Target, a HEPN domain-containing protein from Cytophagales: METLQINTTFDKGEEFLAVAHHALNYADQEDTAYMVCTNAKSALSNYLISFLDHYGERVYSEDPEVLLNQCRELSGNYFDLHIHELKRWQNGEIDASINLGKQVVFMAEFARELMVCELI

Starting antibody Fv: VH: EVQLVESGGGLVQPGGSLRLSCAASGFDIDYYNMHWVRQAPGKGLEWVASINLEVDSTYYADSVKGRFTISADTSKNTAYLQMNSLRAEDTAVYYCARVSLELGRAFGYWGQGTLVTVSS VL: DIQMTQSPSSLSASVGDRVTITCRASQSILSFLAWYQQKPGKAPKLLIYSASRLESGVPSRFSGSRSGTDFTLTISSLQPEDFATYYCQQTLLYPFTFGQGTKVEIK

Predicted starting complex, target first:
């Protein structure tokens, strides 16, 4: 029968999250903060895309805000998350920080856990 | 430093009304879910209400739905609990709480509580 | 609504004992389970989040684990300051229900 298909979206999420976790281990430097935020954002986007694809939804963007809004329309109670600080960083209003990085890692991990479980 | 300070508790007759305030400092309530949790004398903790100001969502326990209204005034960085049609079983210490960023939606910060006594 | 059944309702133990408190969810809550400690006259204090992750500043003698819908808080070596009531809470779906609590008394 069909061989196991490699899921590039979920697998990309795993790769980006691993990089973000690794960067968190290495210091409070600005370069480290940027690496955590960038990789955690990419992980979050890939997990949200994977979630939407699982439910047969069209994906229009890789922007976490757009993706999260689509996920909220499906399961608002589960995706009760705050992205204001992530948006401000993306818009250049604030600099990357380890605290922002940790927030985005949490959101990525949350989306990941929902994806690997059959609850939704 | 994150601080939450509740006020507005007191003695009230059944059928009466009371408004509790939760003054927040050290963070912007626009960016975090705010919660009310109560504890009747000698009893356990009961979640009462939550608000997410990013998407203007409110949530209520069945025991208070239709009688209590959670709200916020962002210019004062303060959350409120309007309690109407009070009953003896609403007698409790009322805590406000804030979720922690990376803590799985757990309540990382709590106020000191304010006592509401509903008695003739 | 998700029911959280906590046991035991109370226990007595000696300083140095290993203490285990359990909480069972009426349906799957994934890992979205918190443990709180509350001392008389005080607000609850977060100990454990996401079933097994230790909050900053909480002593390492506290740990949490999950097996399906069964959750465990363990105090590896009970200290005098651990006399308190402990609550679990699920944080997956509103209403964010708490367990009934477990009172830990020092012998």
């Amino acid at each position: 029968m069909e061989t196991l298909q490699i899921n590039t979206t979920f697998d990309k999420g795993e790769e980006f999250l691993a990089v973000a976790h690794h960067a968190l281990n290495y210091a409070d430097q600005e370069d480290t903060a940027y690496m955590v935020c960038t990789n955690a954002k990419s992980a979050l986007s890939n997990y949200l895309i994977s979630f939407l694809d699982h439910y047969g939804e069209r994906v229009y963007s890789e922007d976490p805000e757009v993706l999260l809004n689509q996920c909220r329309e499906l399961s608002g109670n589960y995706f009760d998350l705050h992205i204001h600080e992530l948006k401000r960083w993306q818009n250049g209003e604030i600099d990357a920080s380890i605290n922002l990085g940790k927030q985005v890692v949490f959101m990525a991990e949350f989306a990941r856990e929902l994806m690997v479980c059959e609850l939704i | 430093e994150v601080q939450l300070v509740e006020s507005g508790g007191g003695l009230v007759q059944p059928g009466g009304s009371l408004r509790l305030s939760c003054a927040a400092s050290g963070f912007d309530i626009d960016y975090y879910n705010m919660h009310w949790v109560r504890q009747a004398p000698g009893k356990g903790l009961e979640w009462v209400a939550s608000i997410n100001l990013e998407v203007d969502s409110t949530y209520y326990a069945d025991s208070v739905k239709g009688r209590f209204t959670i709200s916020a005034d962002t210019s004062k960085n303060t959350a409120y609990l309007q309690m109407n049609s009070l009953r003896a079983e609403d007698t409790a210490v009322y805590y406000c709480a804030r979720v922690s960023l990376e803590l799985g939606r757990a309540f990382g910060y709590w106020g000191q509580g304010t006592l509401v006594t509903v008695s003739s | 609504d998700i029911q959280m059944t906590q046991s035991p309702s109370s226990l007595s133990a000696s300083v140095g004992d290993r203490v285990t408190i359990t909480c069972r969810a009426s349906q799957s809550i994934l890992s979205f389970l918190a443990w709180y400690q509350q001392k008389p006259g005080k607000a609850p204090k977060l100990l454990i989040y996401s079933a097994s992750r230790l909050e900053s500043g909480v002593p390492s003698r506290f740990s949490g684990s999950r097996s399906g819908t069964d959750f465990t808080l363990t105090i590896s070596s009970l200290q005098p300051e651990d006399f308190a009531t402990y609550y679990c809470q699920q944080t997956l779906l509103y209403p964010f229900t708490f367990g009934q609590g477990t009172k830990v008394e020092i012998k």

Binder residues are marked HC (heavy chain) or LC (light chain) and numbered sequentially along each chain; unmarked residues belong to the target. All structures and binding effects described here are computed, not measured.

The site combines a loop from G76 to I83 with neighboring helices. HC CDR-H1 and CDR-H2 meet D80, H82 and H84, while CDR-H3 reaches K102, Q103 and F110. The LC lies against N77, Y78, F110, E113 and L119. The starting Fv serves as the current lead until a design outranks it.

The first design combines HC L101R and HC L103I, and comes out behind in the prediction. HC L101 originally rests against Q103, and HC L103 grazes F106. The mutant cannot be placed reliably, so neither mutation can be singled out.

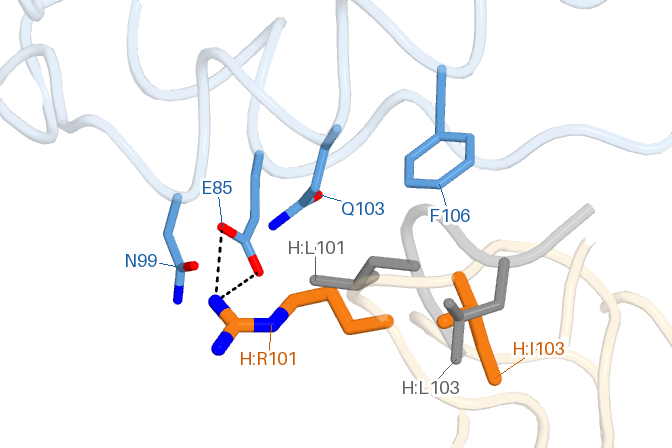
HC L101R and HC L103I near Q103 and F106, with old side chains gray, new ones orange and target residues blue. The close-ups each come from a single predicted structure, whose polar contacts are dashed; the text goes by what most predictions agree on, which may be fewer bonds.

Pairing HC E54L with LC Y94R puts the design far behind in the prediction. In the current lead, HC E54 hydrogen-bonds to H82 and the I83 backbone, and LC Y94 to D80. Leucine's side chain cannot make such bonds, and arginine replaces a ring with a flexible, charged chain. No dependable binding mode emerges.

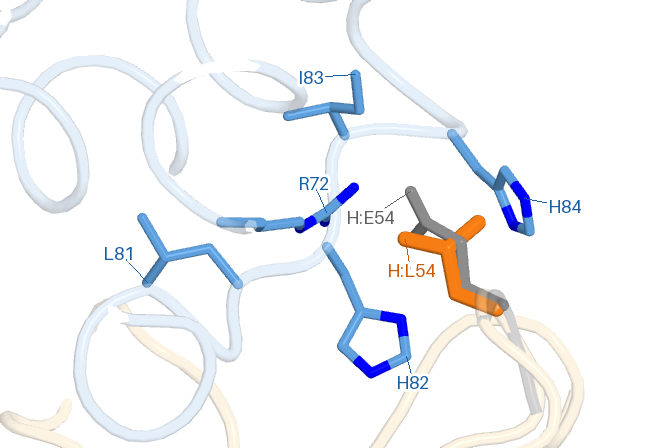
HC E54L, laid onto the earlier design's pose, near H82, I83 and H84.

With HC E54Q and LC L30Y, the prediction falls far behind, and the binder's position is again uncertain. Glutamine keeps the shape of HC E54 but not its charge, while tyrosine adds bulk where LC L30 touches E113, C117 and L119. Either change could be responsible.

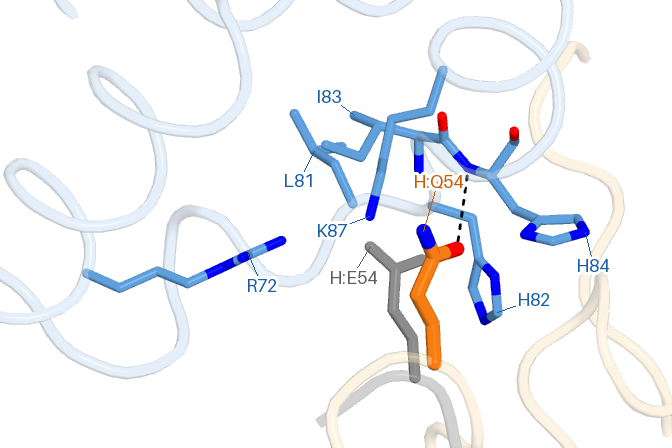
HC E54Q beside H82, I83 and H84.

HC Y31F together with HC R105L comes out behind. HC F31 keeps contact with H84 but loses E85 and the backbone hydrogen bond to H82, which HC Y32 now supplies. HC L105 settles against L81 and F106, giving up arginine's contact with F110 and its bond to the Y78 backbone. Losing that polar anchor may contribute.

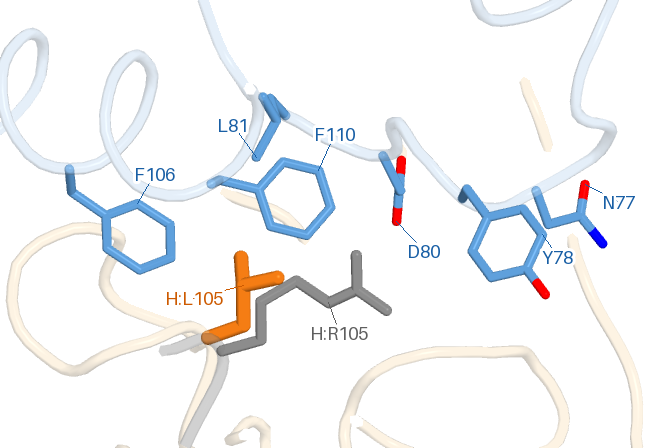
HC R105L among Y78, L81, F106 and F110.

The design carrying HC D30G and HC N33F draws about level in the prediction. HC D30 only brushes H82, so glycine sacrifices little contact. HC F33 lies against D80 and H82 in place of asparagine's hydrogen bonds. HC E54 loses its bond to H82, and HC Y59 replaces LC Y94 in bonding to D80, so gains and losses may cancel.

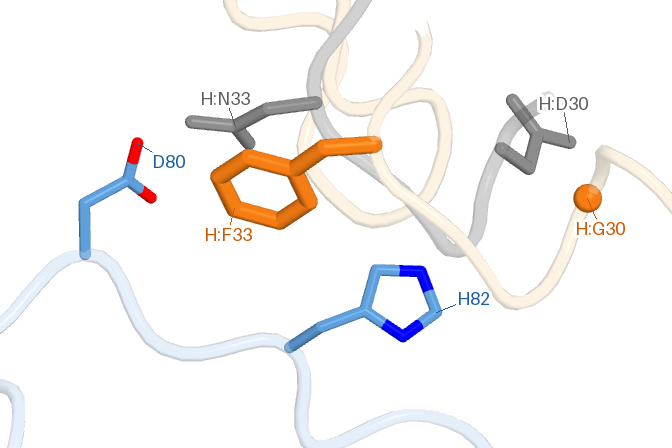
HC N33F and HC D30G beside D80 and H82.

HC Y31M and HC V55Y leave the prediction essentially unchanged. Methionine preserves the contacts with H84 and E85, though not the backbone bond to H82. HC Y55 leans on R72, which valine hardly reaches, but the added contact brings no net benefit in this pairing.

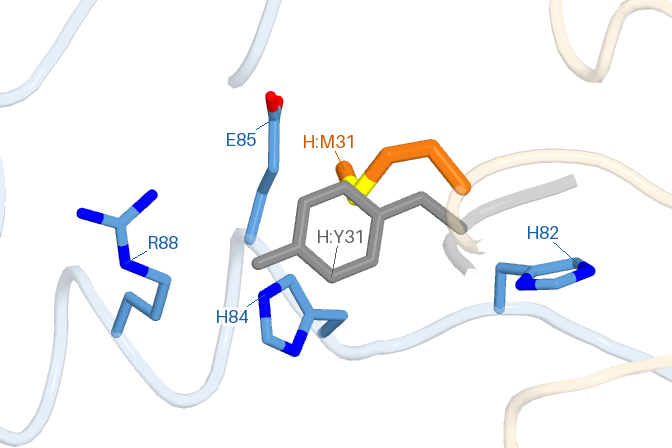
HC Y31M near H82, H84 and E85.

LC L30S alone comes out ahead in the prediction and becomes the current lead. Leucine touches E113, C117 and L119; serine gives up the latter two and hydrogen-bonds to E113, while LC S31 loses its side-chain bond there. A small hydroxyl-bearing residue appears to suit this carboxylate better than a hydrocarbon does.

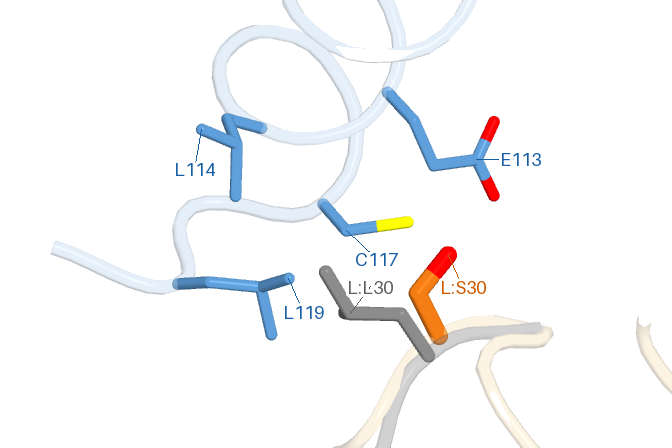
LC L30S near E113, C117 and L119.

Against this new lead, LC F32W comes out behind. Both rings contact F110 and E113, but HC L101 loses touch with Q103. The larger indole may shift the neighboring CDR-H3 without gaining a partner of its own.

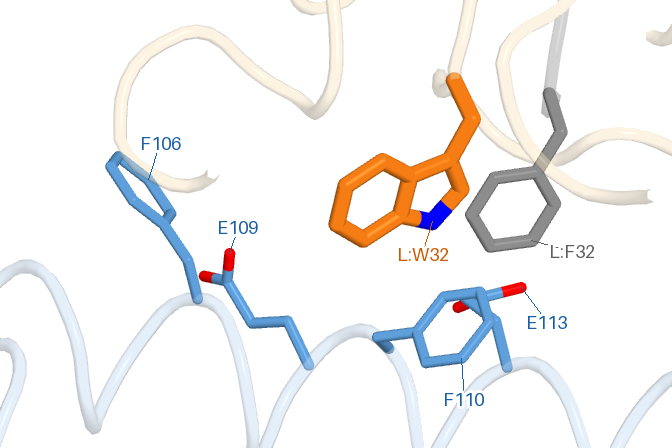
LC F32W against F110 and E113.

Combining HC N52T with LC S30W sends the prediction far behind and leaves the complex poorly defined. Threonine puts a branched side chain where HC N52 touches H82, and tryptophan removes the serine hydroxyl that bonds to E113. Both designs with an aromatic residue at LC 30 suggest crowding, although each carries a second mutation.

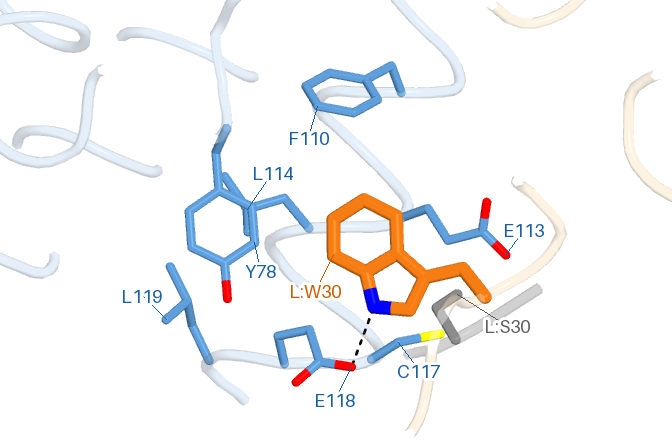
LC S30W near E113, L114, C117 and L119.

LC S31D finishes roughly even with the current lead. Neither serine nor aspartate holds a lasting contact with the target, which may explain why a negative charge is tolerated near E113.

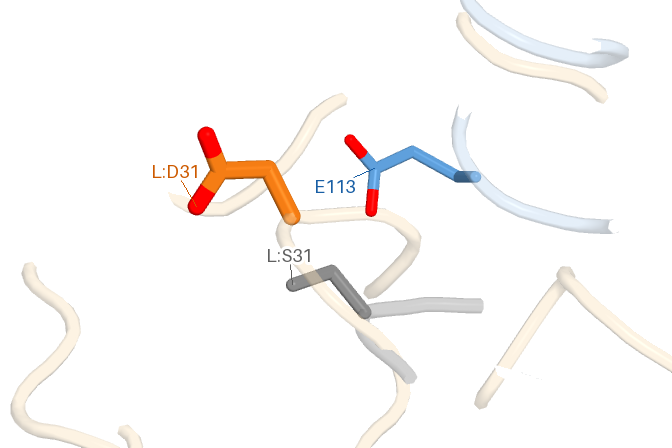
LC S31D near E113.

The prediction drops behind with LC S31G and LC L92P. LC 31 still makes no persistent contact. At LC 92, proline touches F110 where leucine reached L119, and HC R105 loses F110. Proline's restricted backbone may reshape CDR-L3, although the glycine could also matter.

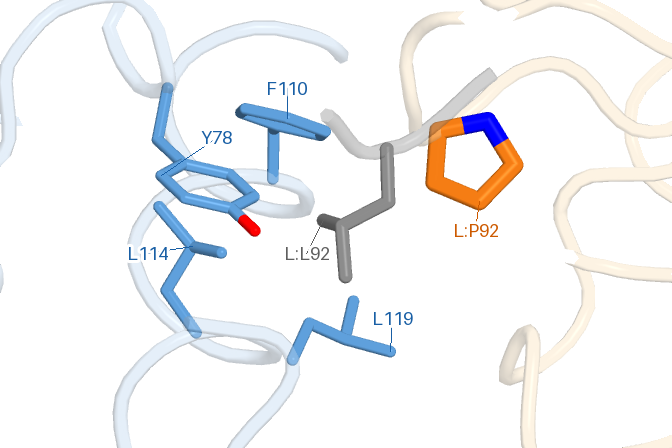
LC L92P among Y78, F110 and L119.

HC N33R with LC L92E comes out far behind, with no trustworthy placement on the target. The compact amide that bonds to D80 and H82 becomes a long cation, and the leucine against L119 becomes an anion. Arginine might seem a natural partner for D80, but any such attraction fails to sustain this combination.

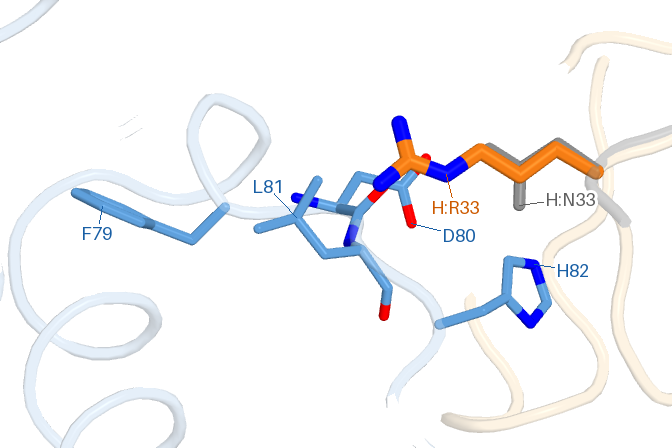
HC N33R, laid onto the earlier design's pose, near D80 and H82.

HC N52L and HC V99D together move ahead in the prediction, and both pass into the current lead. HC L52 contacts D80, whereas asparagine touched H82. HC D99 just reaches H82, where valine had no regular partner. HC Y32 gains contact with H82 and HC Y59 bonds to D80, but HC N33 loses its hydrogen bonds to both. These mixed changes do not clearly explain the gain.

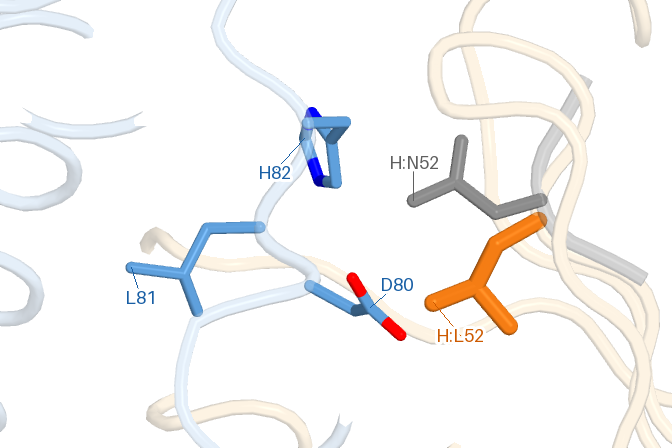
HC N52L beside D80 and H82.

Next, HC L52W comes out behind. Tryptophan extends the contact from D80 to R72 and L81, and new polar links join HC D99 to H82 and HC R105 to D80. However, HC E54 loses contact with H82, HC V55 with R72, and HC Y59 its bond to D80. The large ring probably displaces useful neighbors.

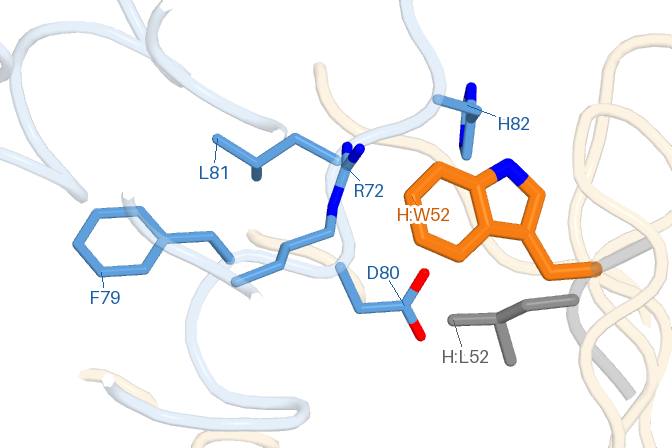
HC L52W among R72, D80 and L81.

HC L52N with LC L93S comes out far ahead in the prediction and becomes the current lead. The restored asparagine hydrogen-bonds to D80, which leucine could only touch. HC N33 now bonds to the side chain and backbone of D80, while HC Y31 regains its backbone bond to H82. LC S93 contacts Y78 as leucine did. The polar network is a plausible cause, but the two mutations are not tested separately.

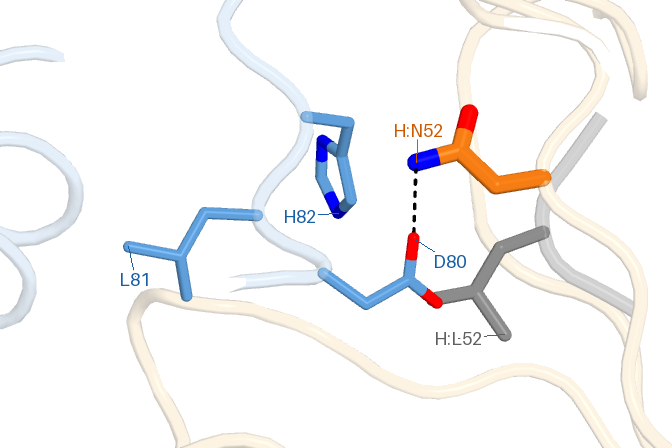
HC L52N beside D80, L81 and H82.

HC Y31H and LC Q27Y keep the prediction about level. Histidine retains the backbone bond to H82 and adds a hydrogen bond to H84. LC Y27 contacts L119 and bonds to its backbone, where glutamine only skims Y78 and L119. The added bonds bring no clear advantage, and the contacts do not show why.

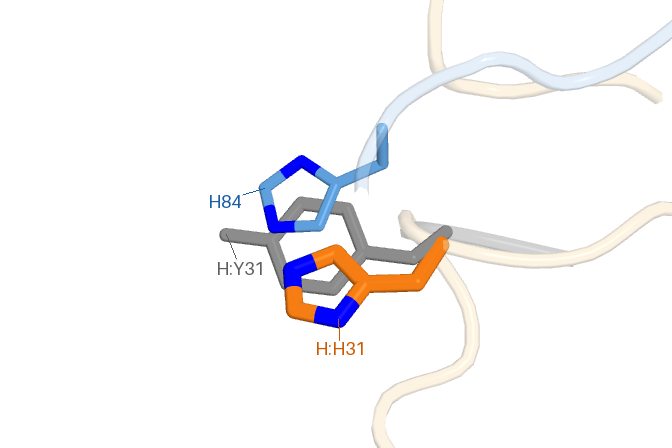
HC Y31H next to H84.

With HC G104Y and LC F32I, the design lands far behind in the prediction. Glycine scarcely meets F106, whereas tyrosine bonds to E109 and spreads across F110 and E113. LC I32 keeps F110 and E113 but loses F106. HC E102 also parts from K102 and Q103, and LC L92 from L119, suggesting that the new bulk or the missing phenyl ring disturbs the wider fit.

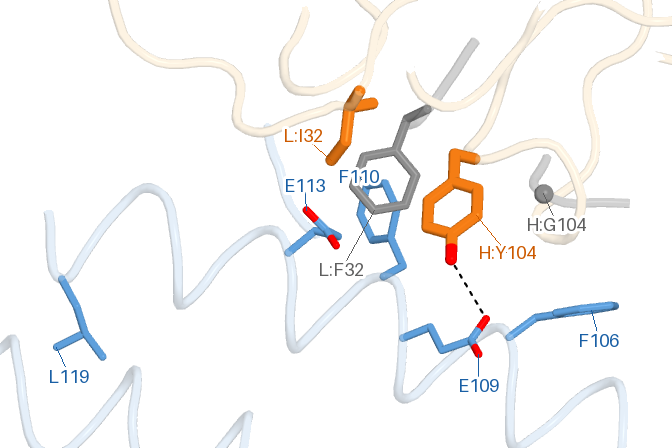
LC F32I and HC G104Y near F106, E109, F110 and E113.

The best design overall carries HC V99D, LC L30S and LC L93S, with HC 52 back at asparagine. It comes out far ahead of the starting Fv in the prediction, and its interface is modelled with confidence.

Final sequence: VH: EVQLVESGGGLVQPGGSLRLSCAASGFDIDYYNMHWVRQAPGKGLEWVASINLEVDSTYYADSVKGRFTISADTSKNTAYLQMNSLRAEDTAVYYCARDSLELGRAFGYWGQGTLVTVSS VL: DIQMTQSPSSLSASVGDRVTITCRASQSISSFLAWYQQKPGKAPKLLIYSASRLESGVPSRFSGSRSGTDFTLTISSLQPEDFATYYCQQTLSYPFTFGQGTKVEIK

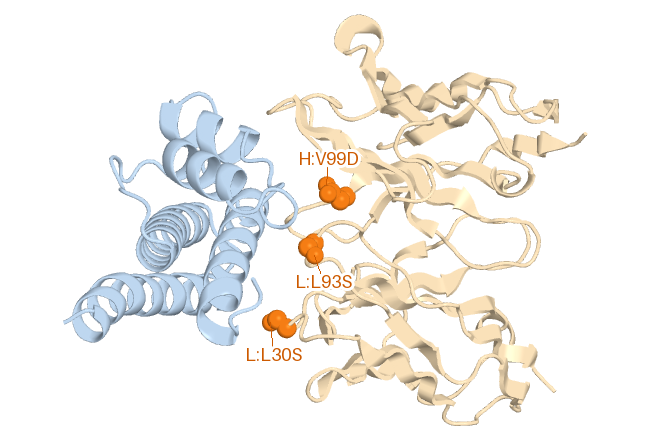
The final complex, with the target pale blue, the binder pale orange and side chains that differ from the start as orange spheres.

The predictions favor a binder that surrounds D80 with hydrogen-bonding side chains: asparagines at HC 33 and HC 52, supported by HC S57 and LC Y94. HC E54 bonds to the backbone of I83 and H84, and HC R105 to that of Y78; every design replacing either falls behind, though always with a second mutation. The helical surface around F106 and F110 suits the nonpolar HC L101, LC F32 and LC L92, while E113 favors a small hydroxyl donor at LC 30. HC D99 and LC S93 belong to the best combination without being individually established.

HC 31 and LC 31 appear more tolerant. The predictions disfavor tryptophan at HC 52 or LC 32 and, less certainly, aromatic bulk at LC 30 or HC 104, arginine at HC 33, HC 101 or LC 94, and proline or glutamate at LC 92. On this target, a larger side chain can gain contacts of its own while costing its neighbors theirs.